The target was a type II toxin-antitoxin system VapC family toxin from Amnibacterium.

Target sequence: MTRYGIDALVAVRLAEAGRGAPDGDQLVAPAAMRSDALRILYDEVRTGRREERDALELLRTIAGTPMRVLGDKVSLRTAWRIAADLGLDDPVPATYLAVTRLQADALVALEPGLLRLAEGVVPLAPASALLPQS

Starting binder sequence: MVEFYKELNGKRYEVEVNYQVDEDVREALKADDREAALSAISYTIIDDEDELVAVALWDSDTGEWELRFPKLSEEDILEVTEPAYQAFRAAVLA

A model of the two together, with the target as the first chain:
Amino acid sequence: MTRYGIDALVAVRLAEAGRGAPDGDQLVAPAAMRSDALRILYDEVRTGRREERDALELLRTIAGTPMRVLGDKVSLRTAWRIAADLGLDDPVPATYLAVTRLQADALVALEPGLLRLAEGVVPLAPASALLPQS
Amino acid sequence: MVEFYKELNGKRYEVEVNYQVDEDVREALKADDREAALSAISYTIIDDEDELVAVALWDSDTGEWELRFPKLSEEDILEVTEPAYQAFRAAVLA
């Protein structure tokens, strides 16, 4: 069993593929992942890169993807400490690192900024762990 | 999320049960299949000063608990979490 923290881009890619975690593995995400996925898909529609009906269907699929979503006081306090230690202006990326540290084995992320922040903070796994032939 | 409180050695602990909801979890709870249900939850344990005591994660491949950041012995952590399973089951099945 492997538990994967995921970012919003990975959640979108899993929804596009009609997939969840591999059998016997689990997904973990902060509450902010759903808001971040909304922003990604909204921007794609607004800039003409995606049809609106498709974006709304993907949001529904993400909401139905089995995962443990964390927004409890421990995860928020852990994110605060990580953000402060890294000197971040925006603490929200630290919520992904916090839930990974607390309840996952590795982070799978596609957002380059988050990948840079994760170095030395949490273990990383490649996108192929969740998205083979991506 | 379900919260449960337990006293151990004169100190009170809060056990938060985090879980994903799906039909497989409900079926496992109805059947009292603990291993299947435990794989779908985690425990976050907090002391009466609001400090993290442990996170407990069930590994269904090994049949063992993974304990993170423990501030108590494994035995004490499991004693604090043992009643949380029945409270969680009752809350979900209600």

All structures and binding effects described here, however plausible, were computed rather than measured.

The first trial made the replacement I46L, at a binder strand position lying against target K73 and V74. The variant was superior by the score and became the incumbent. Leucine touched the same residues, so its different branching may simply have fitted them better.

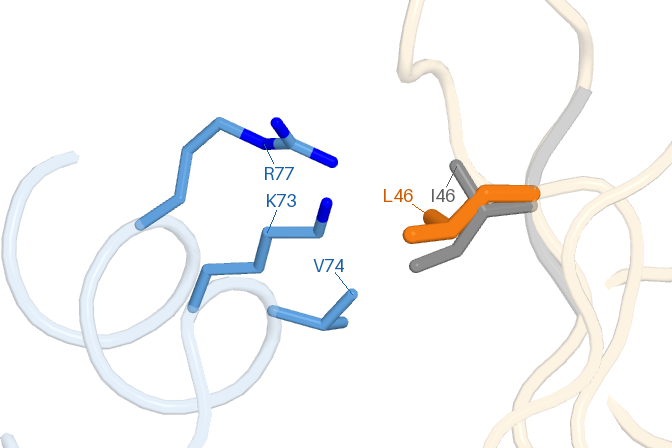
I46L beside target K73, V74 and R77, with the old side chain gray, the new one orange and target residues blue. These views use one predicted model apiece and draw its polar contacts as dashes; a bond that most other predictions lack is treated as absent in the text.

Binder Q20, in a loop, rested on target P66 and M67 and hydrogen-bonded to the M67 backbone. Its replacement Q20Y was predicted to strengthen binding and was kept. Tyrosine gave up the hydrogen bond but retained the packing, and its broad ring probably covered these nonpolar residues better. Nearby, hydrogen bonding to target R68 shifted from the backbone of binder S39 and I41 to S42.

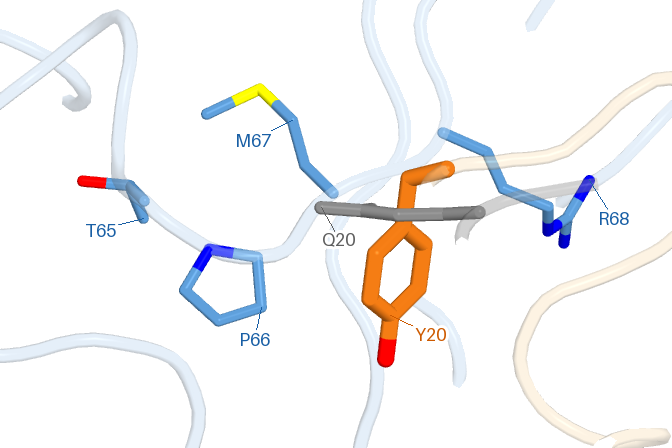
Q20Y with target P66, M67 and R68.

Y20E then exchanged the ring lying on target P66 and M67 for a carboxylate. By the model, this variant was less likely to bind, and tyrosine stayed. Glutamate formed a salt bridge with target R34 and touched V69, which apparently did not compensate for leaving the nonpolar patch.

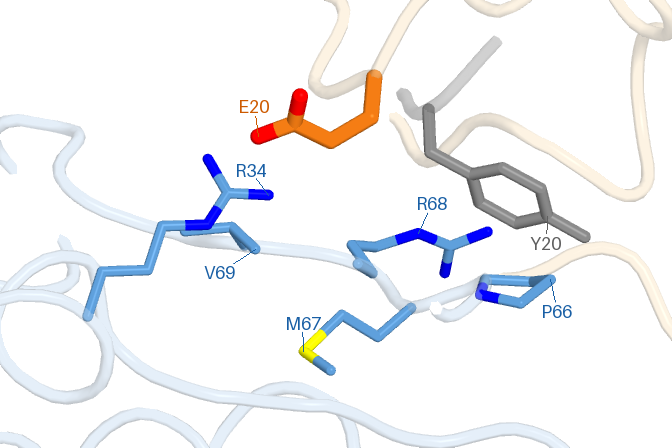
Y20E with target R34, P66, M67 and V69.

I41A shortened a binder strand residue that only grazed target R68. The replacement was expected to help and entered the incumbent. Alanine made equally little contact, but binder S42 now packed against target R68, while the binder's own R68 gained contacts with target Q103 and the L102 backbone. Removing bulk may have let the sheet settle closer.

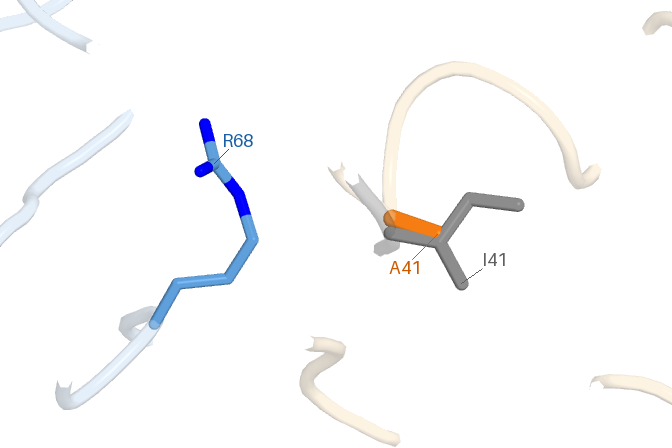
I41A beside target R68.

V55I enlarged a strand residue resting on target Q103. The score was essentially unchanged, and valine was retained. Isoleucine also reached target L102, a gain perhaps offset by lost hydrogen bonds from binder N18 and R68 to the target backbone.

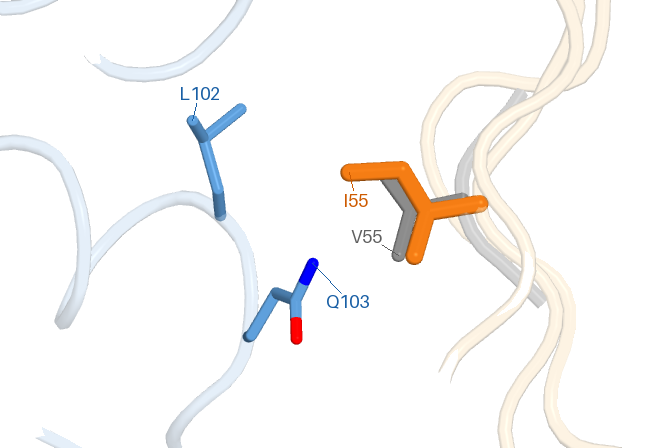
V55I with target L102 and Q103.

The next trial combined N18L and R68Y. Binder N18 had hydrogen-bonded to the target V69 backbone and packed against L70. Binder R68, though near the like charge of target R3, had bonded to the backbone of R101, L102 and A104, leaned on L102 and Q103, and paired with D105. The combination was predicted to weaken binding greatly and was discarded. The model could not place the variant reliably, so its contacts were unknown. Leucine's side chain cannot form hydrogen bonds and tyrosine lacks arginine's charge, but neither replacement could be blamed individually.

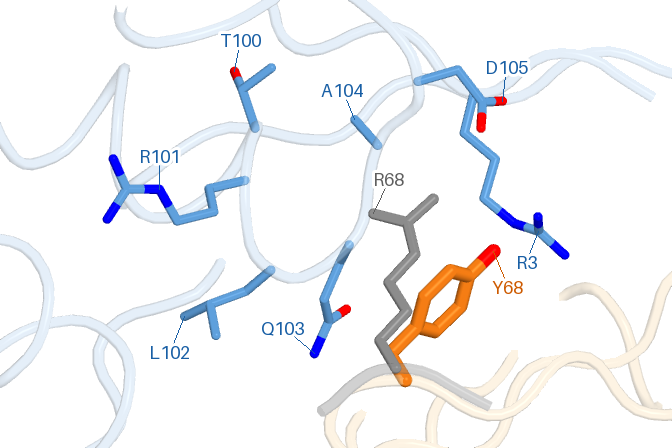
R68Y, laid onto the earlier design's pose, with target R3, R101, L102, Q103, A104 and D105.

V2L altered a first-strand residue with no stable target contact. It was expected neither to help nor to hurt, and was dropped. Leucine also stayed clear of the target, while the loss of binder E16's salt bridge and S42's packing had no evident cost.

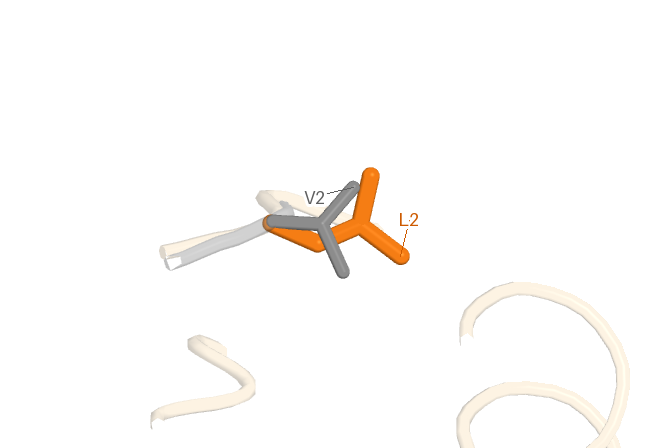
V2L, with no target residue near enough to draw.

E16L and S39P were tried together. On its strand, binder E16 formed a salt bridge with target K73 but lay near the similarly charged D72; the helix residue S39 made a backbone hydrogen bond with target Q26. The pair proved superior by the score, and both were carried forward. Leucine packed against D72, while proline kept the Q26 bond and added a backbone bond with target R68. Relief of charge repulsion, a stiffer backbone, or both could have been responsible.

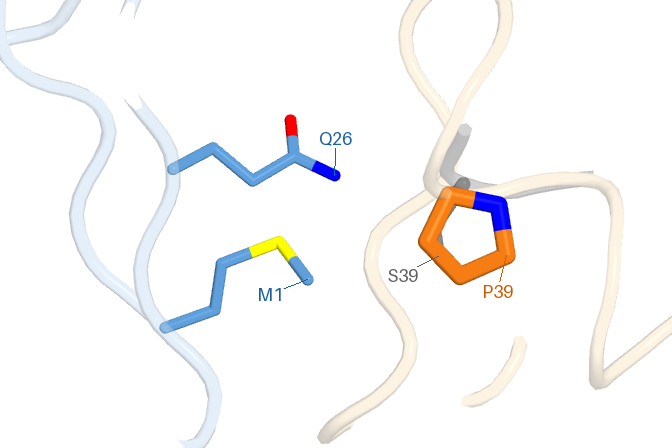
S39P with target M1 and Q26.

F88Y added a hydroxyl to a binder helix residue that made no lasting contact with the target. Predicted binding held level, and the incumbent stood. Tyrosine likewise found no target partner.

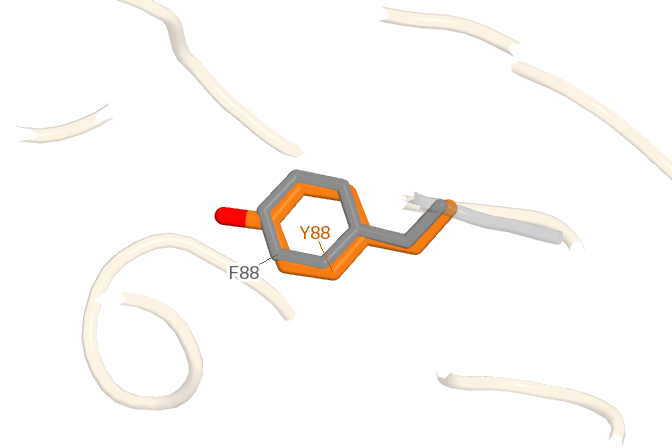
F88Y, with no target residue in drawing range.

In the same helix, E74R reversed the charge of another residue outside the interface. The variant was about as likely to bind, by the model, and was set aside. Arginine made no steady contact either, which probably explained the indifference.

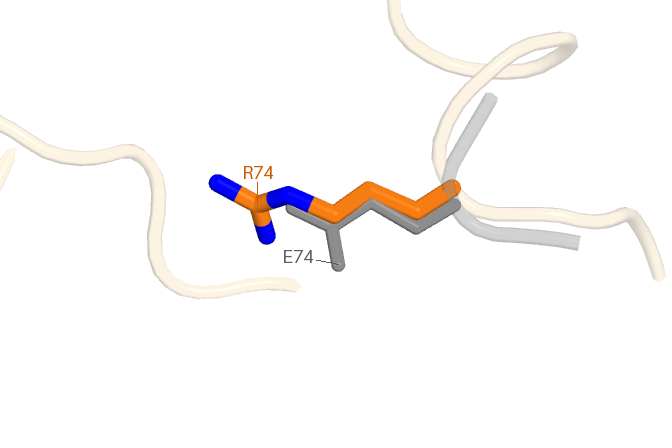
E74R, without any target residue close enough to show.

N18S was paired with A40L. Binder N18 engaged target L70 and the V69 backbone, whereas the helix residue A40 only brushed target Q26 and R68. This variant was far inferior by the score and was rejected. Serine scarcely reached target R68, V69 and L70, and leucine added no real contact. Binder S42 lost its packing on target R68, although binder M1 and T44 gained contacts with target D72 and Q103, respectively. Losing asparagine was a plausible cause, but the bulkier residue at 40 could also have interfered.

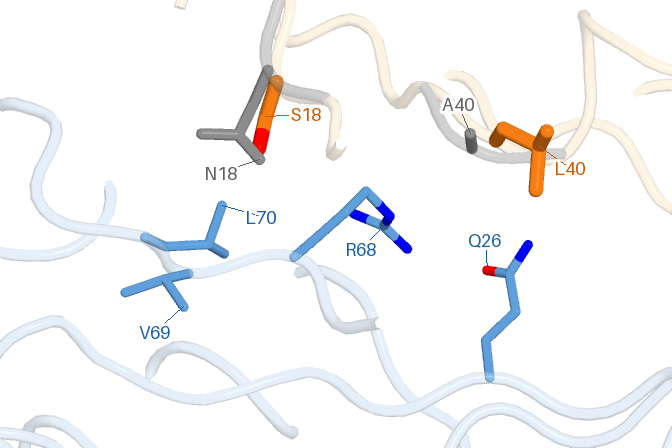
N18S and A40L with target Q26, R68, V69 and L70.

L52N introduced a polar group at a loop position in faint contact with target V74 and L102. No appreciable change in binding was predicted, so leucine remained. Asparagine packed against V74, and binder N18 switched its hydrogen bond from the target V69 backbone to D72, suggesting that its exact partner could vary.

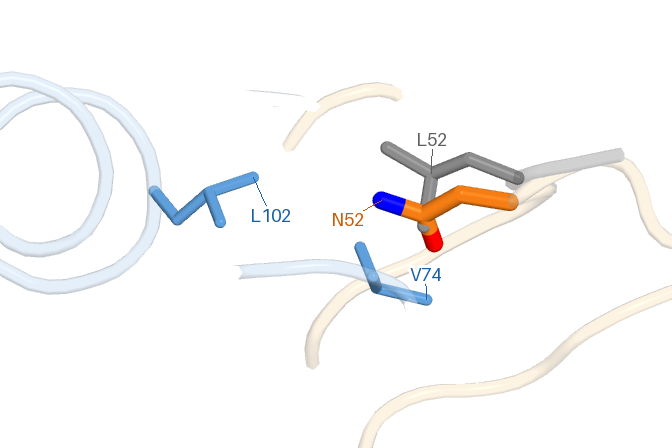
L52N with target V74 and L102.

L67V trimmed a binder strand residue lacking any persistent target contact. The score barely moved, and the replacement was not adopted. Valine remained equally uninvolved in the interface.

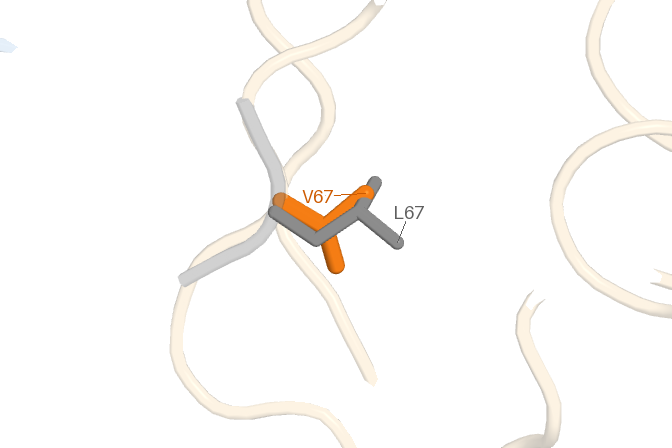
L67V, with no target residue nearby to draw.

S60L enlarged a loop residue that just reached target M1. Its expected effect was neutral, leaving the incumbent in place. Leucine packed against target M1 and G24, but this extra contact, probably peripheral, brought no evident benefit.

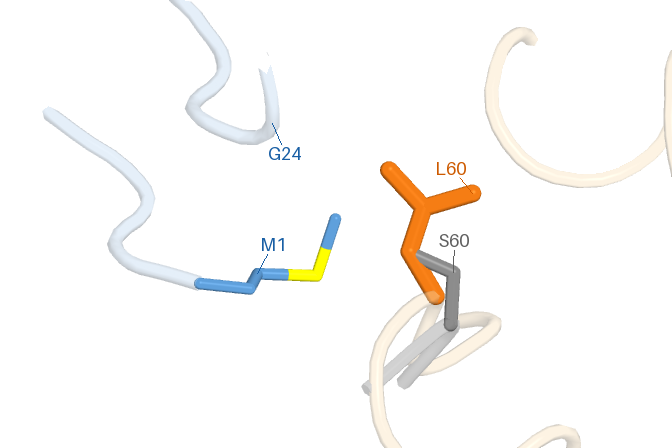
S60L with target M1 and G24.

L16I and D22S changed binder residues lying against target D72 and P66, respectively. Together they were predicted to leave binding much as it was, and neither was kept. Isoleucine preserved the D72 contact, whereas serine lost touch with P66, which suggested that the latter contact was dispensable.

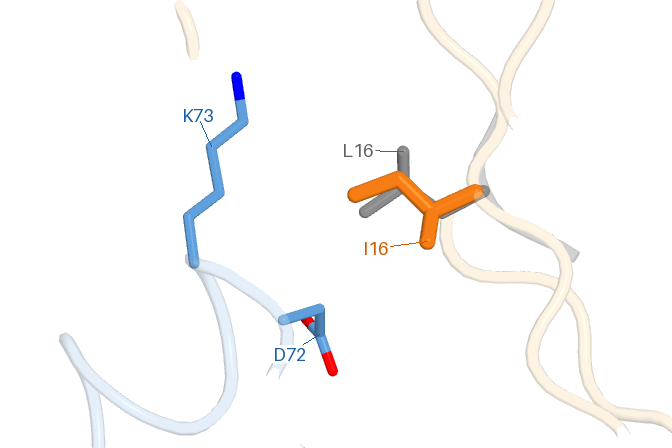
L16I with target D72 and K73.

E14A and Y20Q replaced, respectively, a strand glutamate paired with target K73 and the tyrosine covering target P66 and M67. The combination was expected to hurt and was not retained. Alanine made no steady contact, glutamine touched only M67, and binder L46 lost its packing on K73. The result agreed with the earlier preference for tyrosine, although the missing salt bridge may also have contributed.

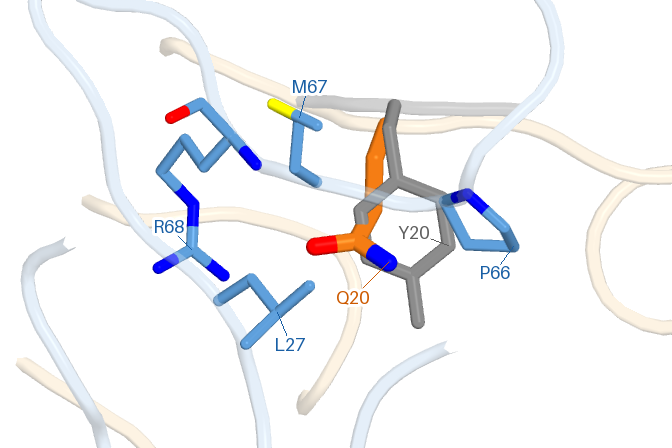
Y20Q with target P66, M67 and R68.

T44M lengthened a strand residue packed against target V74. By the model, the variant was no more or less likely to bind, and threonine stayed. Methionine reached target D72 as binder L16 lost contact with it, so one interaction seemed merely to substitute for another.

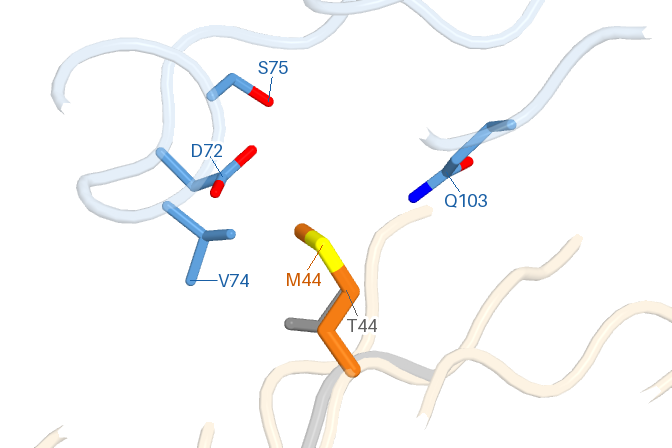
T44M with target D72, V74 and Q103.

D22V and E66Q removed two binder carboxylates. D22 touched target P66, while E66 formed a salt bridge with target R3 but sat near the negative D105. The variant scored on a par with the incumbent and did not displace it. Valine kept the P66 contact, glutamine hydrogen-bonded to R3, and binder R68 lost both its D105 salt bridge and its proximity to R3. Lost attractions and relieved repulsions may have cancelled.

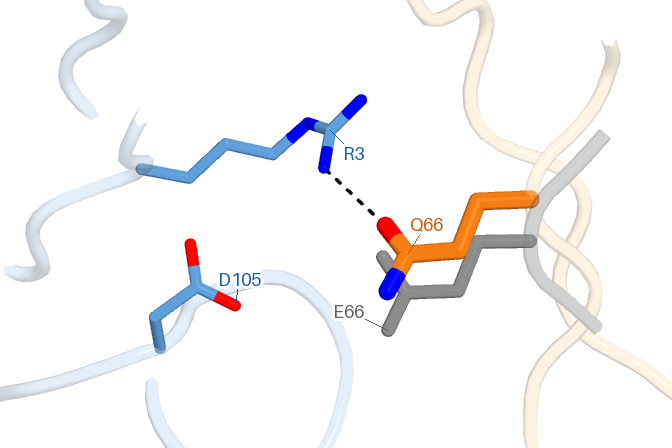
E66Q with target R3 and D105.

The best design carried E16L, Q20Y, S39P, I41A and I46L. It was far superior to the start by the score, and its interface was modelled with confidence.

Final binder sequence: MVEFYKELNGKRYEVLVNYYVDEDVREALKADDREAALPAASYTILDDEDELVAVALWDSDTGEWELRFPKLSEEDILEVTEPAYQAFRAAVLA

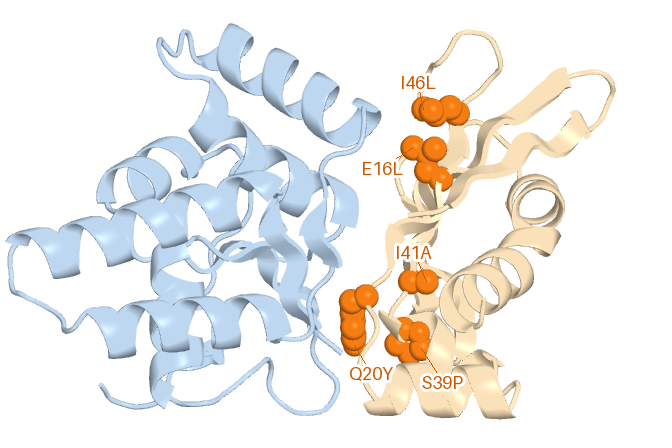
The final complex, with the target pale blue, the binder pale orange and side chains differing from the start as orange spheres.

For this target, the predictions favored a binder with an aromatic ring at 20 over target P66 and M67, leucine at 46 against target K73 and V74, and a small side chain at 41. They also favored an uncharged aliphatic residue at 16 beside target D72, together with proline at 39 near target Q26, though those two were introduced only as a pair. Binder N18 along target V69 and L70, binder R68 at the target backbone around R101 and A104, and binder E14 opposite target K73 appeared worth preserving as polar anchors, although none was replaced alone. Binder D50, paired with target K73 and R77, and binder L57 and F69, against target Q103 and L102 respectively, also formed part of the modelled interface but went untested.

The predictions argued against glutamate or glutamine at 20 and against the combinations that removed N18. Larger side chains at 44, 55 and 60 added contacts without predicted gain, and replacements away from the interface offered no advantage.